Biochemist: The target is a bacterial DUF7793 domain-containing protein: MKTYKLSFGIITILKANLAEVIIDDGVVLDMKMVKEYHTFLIEKLEVPFFLLINKKYSYTYTFEAQKSIVNKNIVKAMAVVTHAYVSKLATDVLINMNRDNGWNIKMFKSREEALEWLENQA

The starting design is a 65-residue minibinder: NDNESPEDKRSRRMMTRLATYLLAVVRQRLREGVDGEEERELRQLERDVIEALEGNVEALFSYIF

Folding the sequences together gives this model.
């Protein structure tokens, strides 16, 4: 298990095909950061890989970044962990709206449950 | 607006649909009654959803992923 510091936060490599992402508080993710993010993941992980998005802090996106942050061609499944009630509410609605689009994304309140789900997606 | 790509128009439509669904859900949760911090968060989300429906979809980006 190795943790790397990037311009927007940290990424921890948990397995050859699994990483945990924590974005720093107050970050506005932009396309420069999205490119750094995707380049890092492709370089460090076996494709296709799994992501644990741990929403420990508050962050947001530029319009272009939110369009581009998920690359479904290289991500097999994504688990999102949040304790923020309204973030879970909003994200659950978004996931449901996209159920026919092949998004393999699920929300959790527990990191342990998220990791178990990701293992079952393998 | 006339200069937006088809991809940008699709993304805006998706976020507008999200706002429409969220408004109904948030208002139902507020009618059912919630206390304290959840109520404050829901009322802030309602304001951000209304702003998104008025055209500023960026108001929703902190709530997703």
């Amino acid at each position: 298990m190795k943790t790397y510091k990037l311009s927007f936060g940290i990424i921890t490599i948990l397995k050859a095909n699994l990483a945990e992402v924590i974005i720093d508080d107050g970050v506005v993710l932009d396309m420069k950061m999205v490119k750094e993010y995707h380049t890092f993941l492709i370089e460090k992980l076996e494709v296709p890989f799994f992501l644990l998005i741990n929403k420990k802090y508050s962050y947001t996106y530029t319009f272009e970044a939110q369009k581009s942050i998920v690359n479904k061609n290289i991500v097999k499944a994504m688990a999102v962990v949040t304790h923020a009630y309204v973030s879970k509410l909003a994200t659950d609605v978004l996931i449901n709206m996209n159920r026919d689009n092949g998004w393999n994304i699920k929300m959790f309140k527990s990191r342990e449950e998220a990791l178990e789900w990701l293992e079952n997606q393998a | 607006n006339d200069n937006e790509s088809p991809e940008d128009k699709r993304s805006r439509r998706m976020m507008t649909r999200l706002a429409t669904y969220l408004l109904a859900v948030v208002r139902q949760r507020l009618r059912e009654g919630v206390d304290g911090e959840e109520e404050r968060e829901l009322r802030q989300l309602e304001r951000d959803v209304i702003e998104a429906l008025e055209g500023n979809v960026e108001a929703l980006f902190s709530y997703i992923f």

Structural biologist: The structures, and every gain, loss or tie we discuss, are computational estimates rather than measurements.

Biochemist: Does mutating the binder from R to K at position 29 compromise binding relative to the start?

Structural biologist: No, it is predicted to match the start, which we keep. In the binder's first helix, R29 hydrogen-bonds to target Y85, whereas K29 rests against target L89. Both side chains are long and positively charged, and the exchange of contacts seems an even trade.

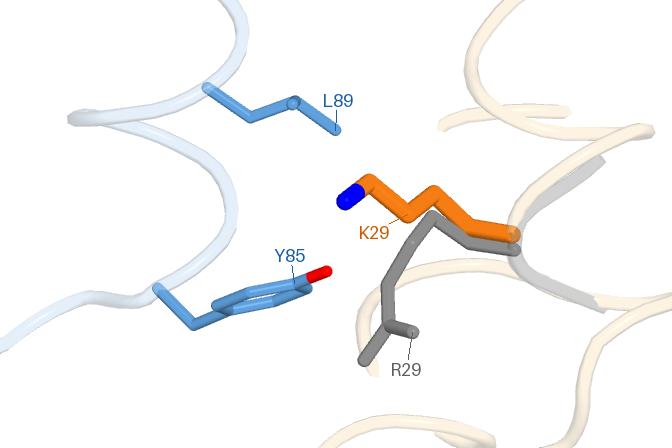
R to K at binder position 29 near target Y85 and L89, with the old side chain gray, the new one orange and target residues blue. These views use one predicted model apiece and draw its polar contacts as dashes; only those that persist from model to model count as bonds in the text.

Biochemist: Does the mutant with F to W at position 65 hold the target more tightly?

Structural biologist: Seemingly yes, by the prediction, and it becomes the best design so far. The binder's terminal residue sits among target V70, T91, W103 and I105. Tryptophan gives up target V80 but reaches M78 and L94, and its backbone hydrogen-bonds to target Y61 as well as Y59. The larger ring probably fills this mostly hydrophobic pocket better.

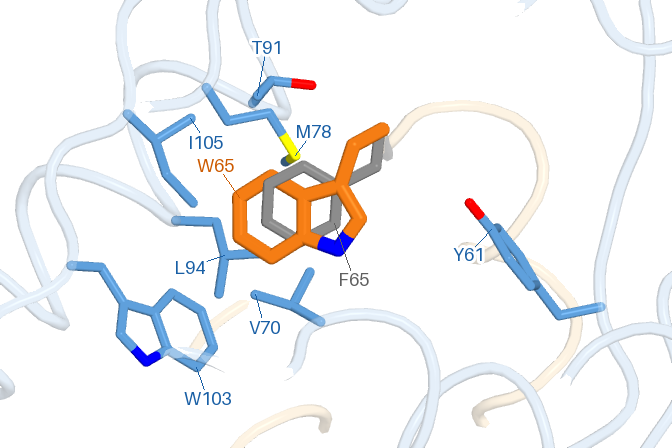
F to W at binder position 65, with target Y61, V70, M78, L94 and W103.

Biochemist: Does E to L at position 58 help or hurt?

Structural biologist: It hurts predicted binding, so E58 stays. Either side chain lies against target F63 from the binder's third helix, so the contacts don't explain the decline.

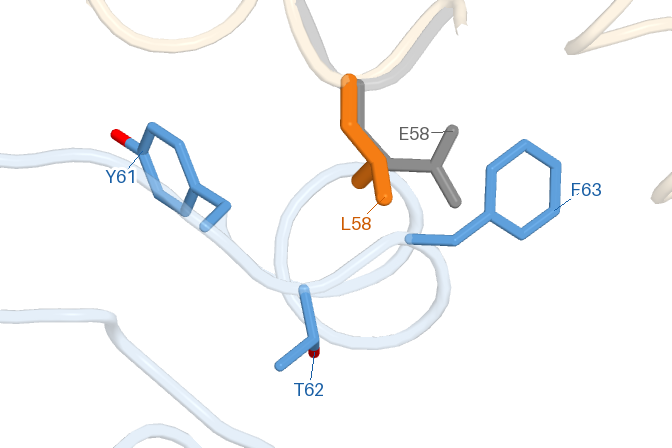
E to L at binder position 58, with target Y61, T62 and F63.

Biochemist: Compared with the best design so far, does binding improve with E to G at position 41 plus W to F at position 65?

Structural biologist: No, predicted binding declines sharply. In the binder's second helix, glycine all but loses the contact E41 makes with target V86, and it may destabilize the helix. Binder F65 regains target V80 but loses T91 and L94. Phenylalanine already ranks below tryptophan there, so it probably accounts for some of the drop.

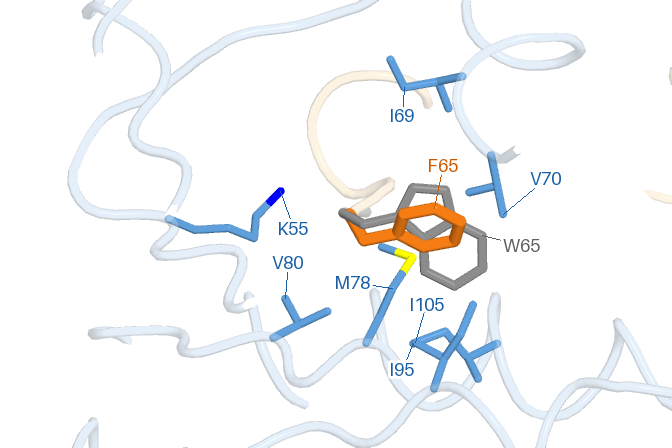
W to F at binder position 65, with target V70, M78, V80 and I105.

Biochemist: With W65 in the binder, does R to K at position 29 compromise binding?

Structural biologist: No, the prediction matches the best design so far, so R29 stays. Lysine again trades the hydrogen bond to target Y85 for contact with L89.

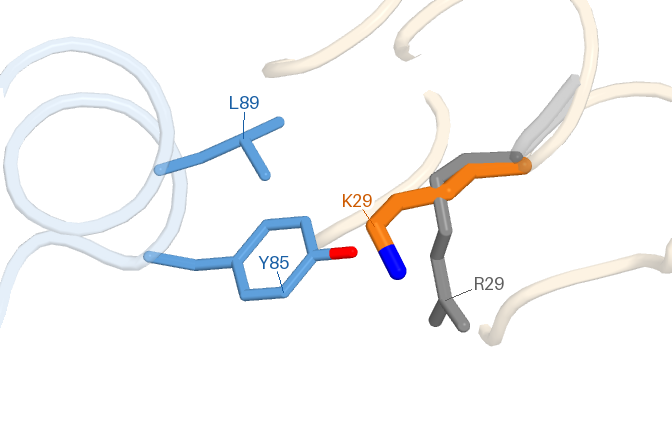
R to K at binder position 29, with target Y85 and L89.

Biochemist: Does V to E at position 26 give a tighter hold?

Structural biologist: Seemingly not; the modelled grip loosens. Binder V26 only grazes target L89, and glutamate finds no lasting partner. Elsewhere, binder E7 loses target K67 and binder Y21 loses target M97. A charge beside this hydrophobic patch may disturb how the first helix sits.

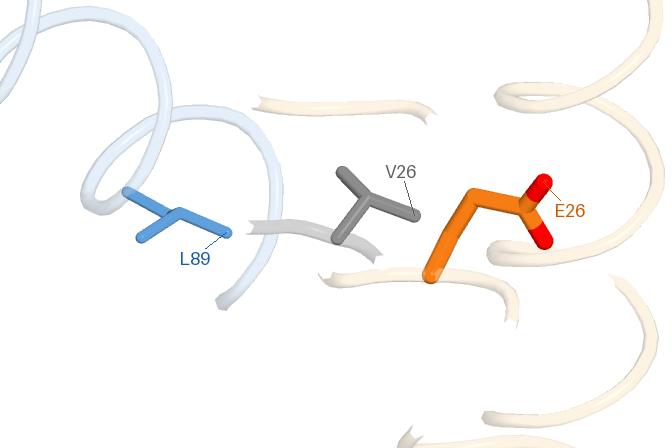
V to E at binder position 26, with target L89.

Biochemist: Does S to T at position 62 help or hurt?

Structural biologist: Neither, in the prediction, so S62 stays. In the third helix, both residues hydrogen-bond through their backbone to target T60. Threonine adds hydrogen bonds to target S58 and the backbone of Y59, but these may merely replace bonds to water.

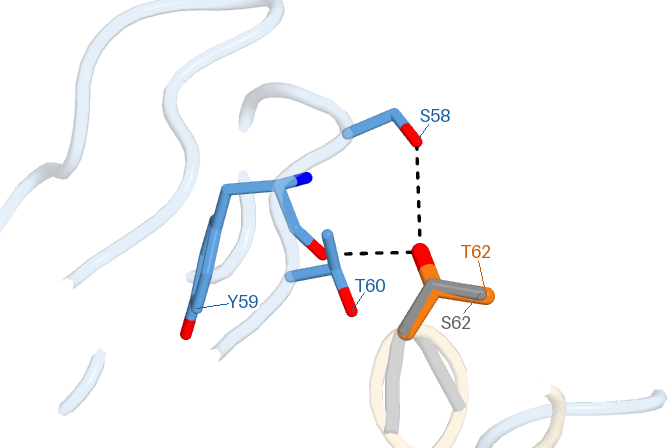
S to T at binder position 62, with target S58, Y59 and T60.

Biochemist: Against the best design so far, does S to F at position 11 improve binding?

Structural biologist: Yes, predicted binding improves, and F11 is carried forward with W65. From the first helix, serine touches target F63 and K67. Phenylalanine keeps those and also lies against target Q66. Its ring plausibly covers more of the neighboring aromatic ring and the carbon stretches of those polar side chains.

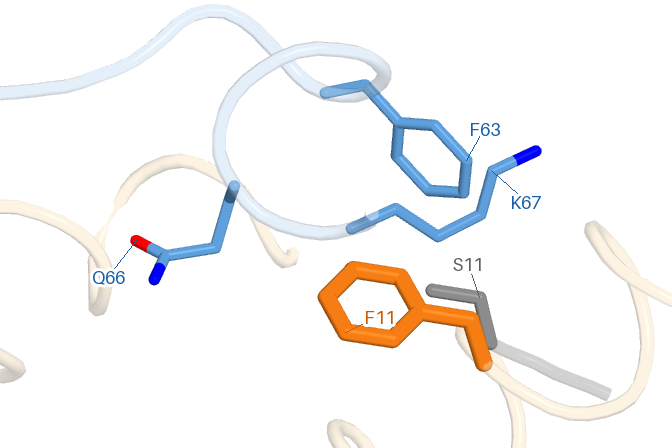
S to F at binder position 11, with target F63, Q66 and K67.

Biochemist: Does L to A at position 18, together with Y to F at position 63, compromise binding?

Structural biologist: Yes, predicted binding suffers badly. Beforehand, binder L18 sits against target V93, L94 and M97, while binder Y63 meets target V86 and S87 and hydrogen-bonds through its backbone to T91. The mutant cannot be placed reliably on the target, so its contacts are unknown. The lost leucine bulk, the lost tyrosine hydroxyl or both could be responsible.

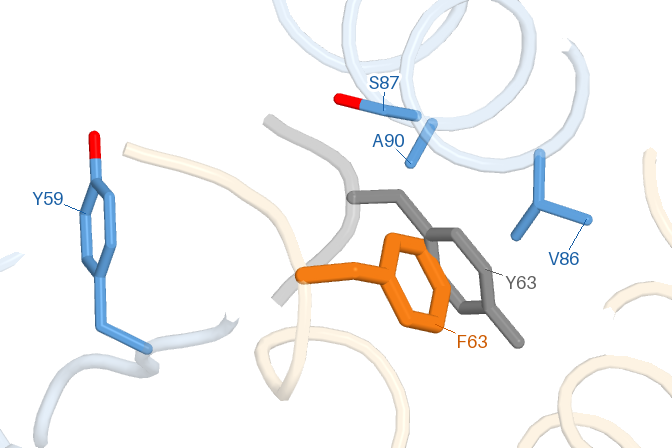
Y to F at binder position 63, with target Y59, V86, S87 and A90.

Biochemist: Does the mutant with L to Y at position 18 and R to K at position 29 hold on more tightly?

Structural biologist: Seemingly yes, as modelled, and both mutations join the best design so far. Binder Y18 keeps target V93, L94 and M97, and also touches A90 and hydrogen-bonds to its backbone. Binder position 29 again switches from target Y85 to L89. Lysine's earlier ties hint that the ring matters more, but neither mutation is tested alone in this background.

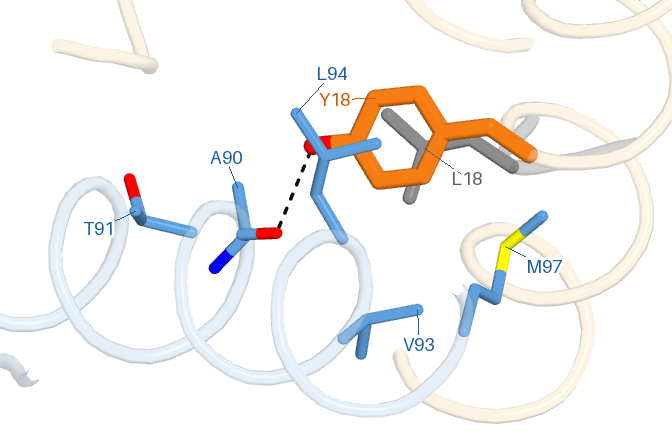
L to Y at binder position 18, with target A90, V93, L94 and M97.

Biochemist: Do L to F at position 45 and F to L at position 61 together help or hurt?

Structural biologist: They hurt predicted binding a great deal. In the second helix, binder F45 keeps target V86 and adds A90. In the third, binder L61 retains target Y61 and Q66 but loses T62 and F63, which the ring reaches. That lost coverage could matter, as could crowding at position 45; the pair doesn't separate them.

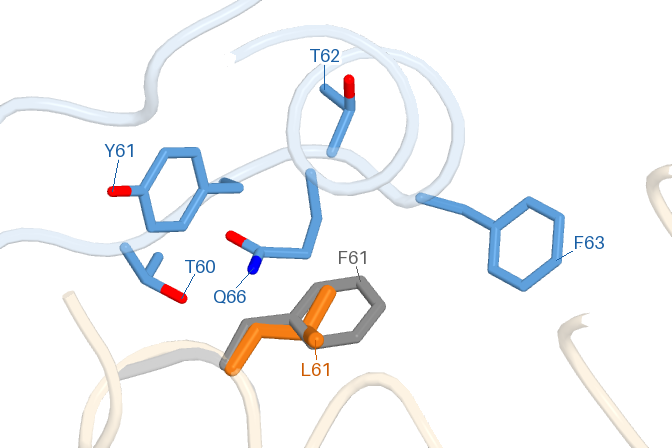
F to L at binder position 61, with target Y61, T62, F63 and Q66.

Biochemist: Does F to R at position 61 alone improve on the best design so far?

Structural biologist: No, computed binding falls steeply. Binder F61 nestles against target Y61, T62, F63 and Q66, whereas arginine only brushes T60, Y61 and Q66. A flexible, charged side chain appears to be a poor substitute for a flat hydrophobic ring here.

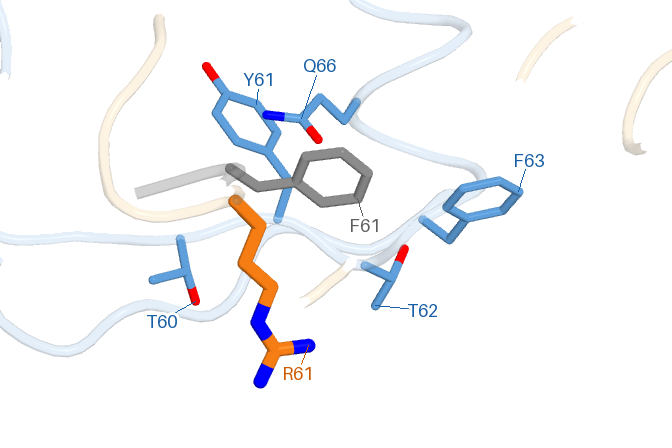
F to R at binder position 61, with target T60, Y61, T62, F63 and Q66.

Biochemist: Does Y to F at position 18 compromise binding?

Structural biologist: No, it is predicted to match, and Y18 stays. Phenylalanine loses the hydrogen bond to the backbone of target A90 but still covers A90, V93, L94 and M97. That suggests the hydroxyl contributes little.

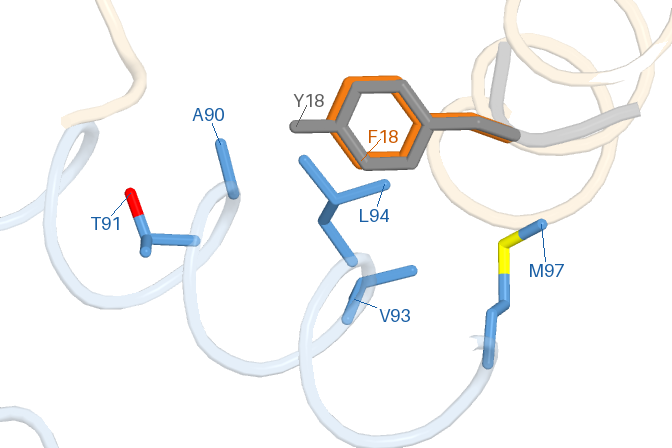
Y to F at binder position 18, with target A90, V93, L94 and M97.

Biochemist: Is the hold tighter with M to E at position 14 and E to K at position 38?

Structural biologist: Seemingly not; the predicted grip stays similar, and neither is kept. Binder M14, in the first helix, only skims target L94 and M97, and glutamate makes no persistent contact. In the second helix, binder position 38 leans on target Y85 with either charge, so that contact probably relies on the side chain's carbons.

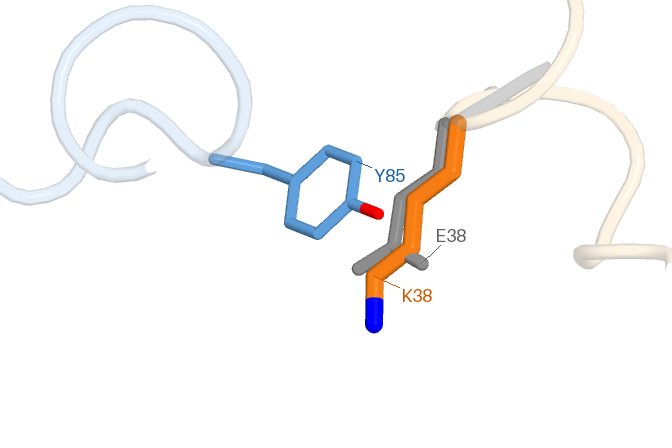
E to K at binder position 38, with target Y85.

Biochemist: Does Y to A at position 18, combined with W to F at position 65, help or hurt?

Structural biologist: It hurts severely in the prediction. Binder A18 keeps only target M97, giving up A90, V93 and L94. Binder F65 picks up target V80 and W103 but loses T91, L94 and the backbone hydrogen bond to Y59. Both mutations withdraw bulk from around target L94, so their costs may compound.

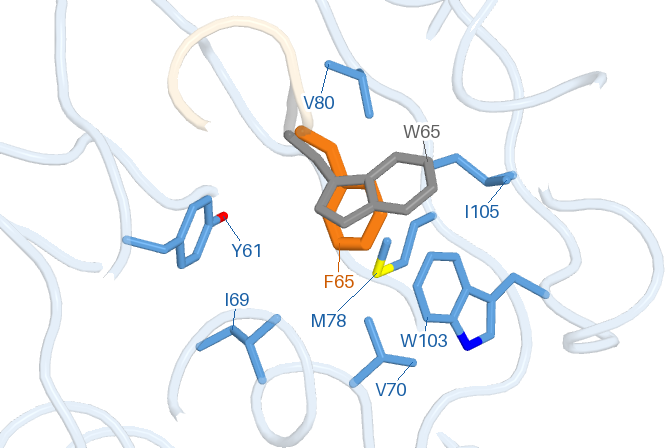
W to F at binder position 65, with target Y61, V70, M78, V80 and W103.

Biochemist: Compared with the best design so far, is binding improved by Y to L at position 18 and Y to L at position 21?

Structural biologist: No, predicted binding is on a par, so both tyrosines stay. Binder L18 loses target A90 but keeps V93, L94 and M97. One helical turn along, binder L21 keeps target M97 and adds V93. That might offset the loss, and it suggests that position 18 need not be aromatic in every setting.

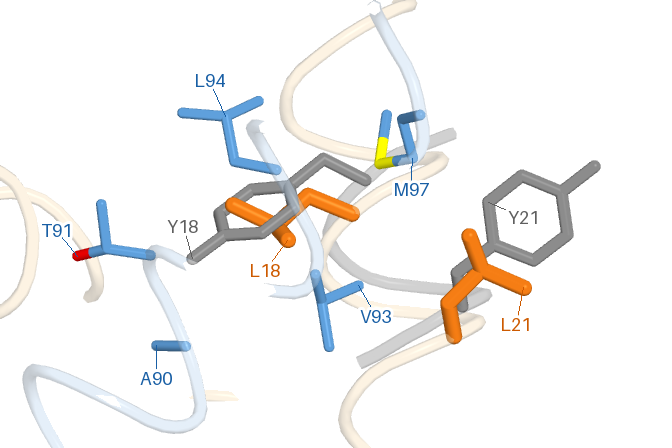
Y to L at binder positions 18 and 21, with target A90, V93, L94 and M97.

Biochemist: Does F to W at position 11 compromise binding?

Structural biologist: No, the two are level in the prediction, and F11 stays. Tryptophan keeps target F63 and K67, reaches W103, and hydrogen-bonds to Q66 instead of resting on it. Phenylalanine may already supply most of the useful coverage.

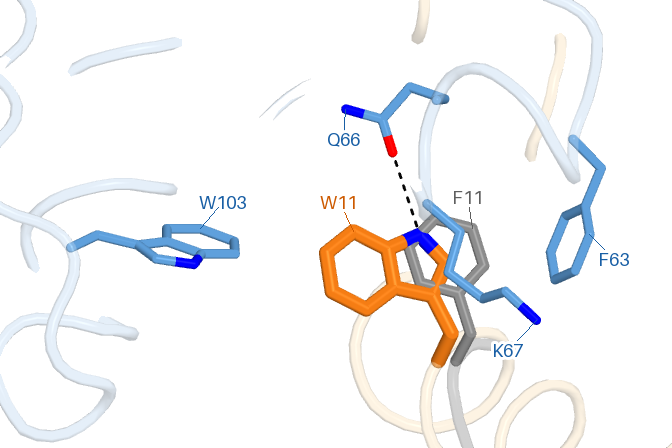
F to W at binder position 11, with target F63, Q66, K67 and W103.

Biochemist: Does the mutant with R to E at position 17 and S to P at position 62 grip more tightly?

Structural biologist: Seemingly not; the modelled grip is similar, and neither is adopted. Binder position 17, in the first helix, touches target M97 with either charge. Binder P62 rests against target T60 but lacks serine's backbone hydrogen bond to it. Both positions look tolerant, though opposing effects could cancel.

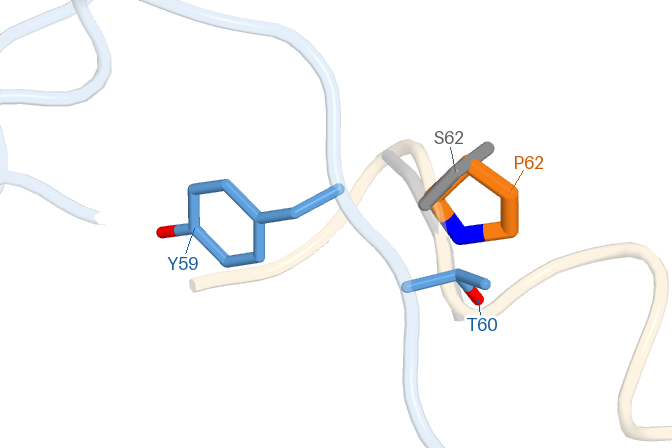
S to P at binder position 62, with target Y59 and T60.

Biochemist: Which design comes out best overall?

Structural biologist: The one with S to F at position 11, L to Y at position 18, R to K at position 29 and F to W at position 65. It is predicted to bind far better than the start, and its interface is modelled with confidence.

Its sequence is: NDNESPEDKRFRRMMTRYATYLLAVVRQKLREGVDGEEERELRQLERDVIEALEGNVEALFSYIW

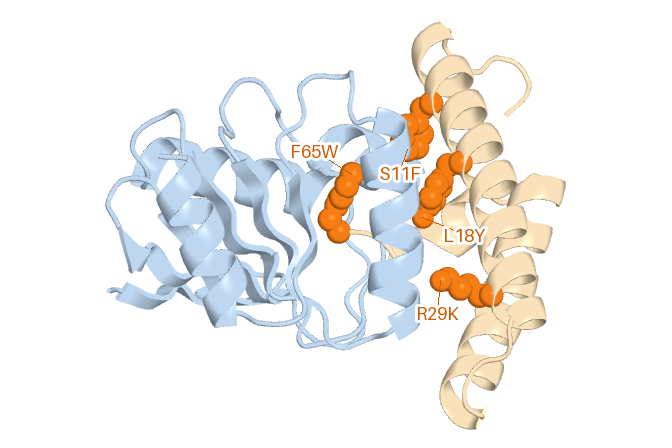
The whole final complex, with the target pale blue, the binder pale orange and side chains that differ from the start as orange spheres.

Biochemist: So what does this target want from a binder?

Structural biologist: The predictions favor large hydrophobic side chains at binder positions 11, 18, 61 and 65. At 65, they prefer tryptophan to phenylalanine for the pocket lined by target V70, M78, T91, L94 and I105, with the binder's backbone hydrogen-bonding to target Y59 and Y61. Around target F63 and Q66, they favor phenylalanine at binder position 61 and either phenylalanine or tryptophan at 11. Against the target helix bearing A90, V93, L94 and M97, binder position 18 does equally well with tyrosine or phenylalanine, and leucine keeps pace when paired with leucine at 21.

Binder positions 29 and 62 accept conservative swaps, and charge changes at 14, 17 and 38 are tolerated in the pairs tried. Extra hydrogen bonds alone bring no clear predicted gain.

The predictions argue against arginine at binder position 61 and, less strongly, glutamate at 26 or leucine at 58. They also strongly disfavor the double mutants containing alanine at 18, glycine at 41 or leucine at 61, though the partner mutations may share the blame.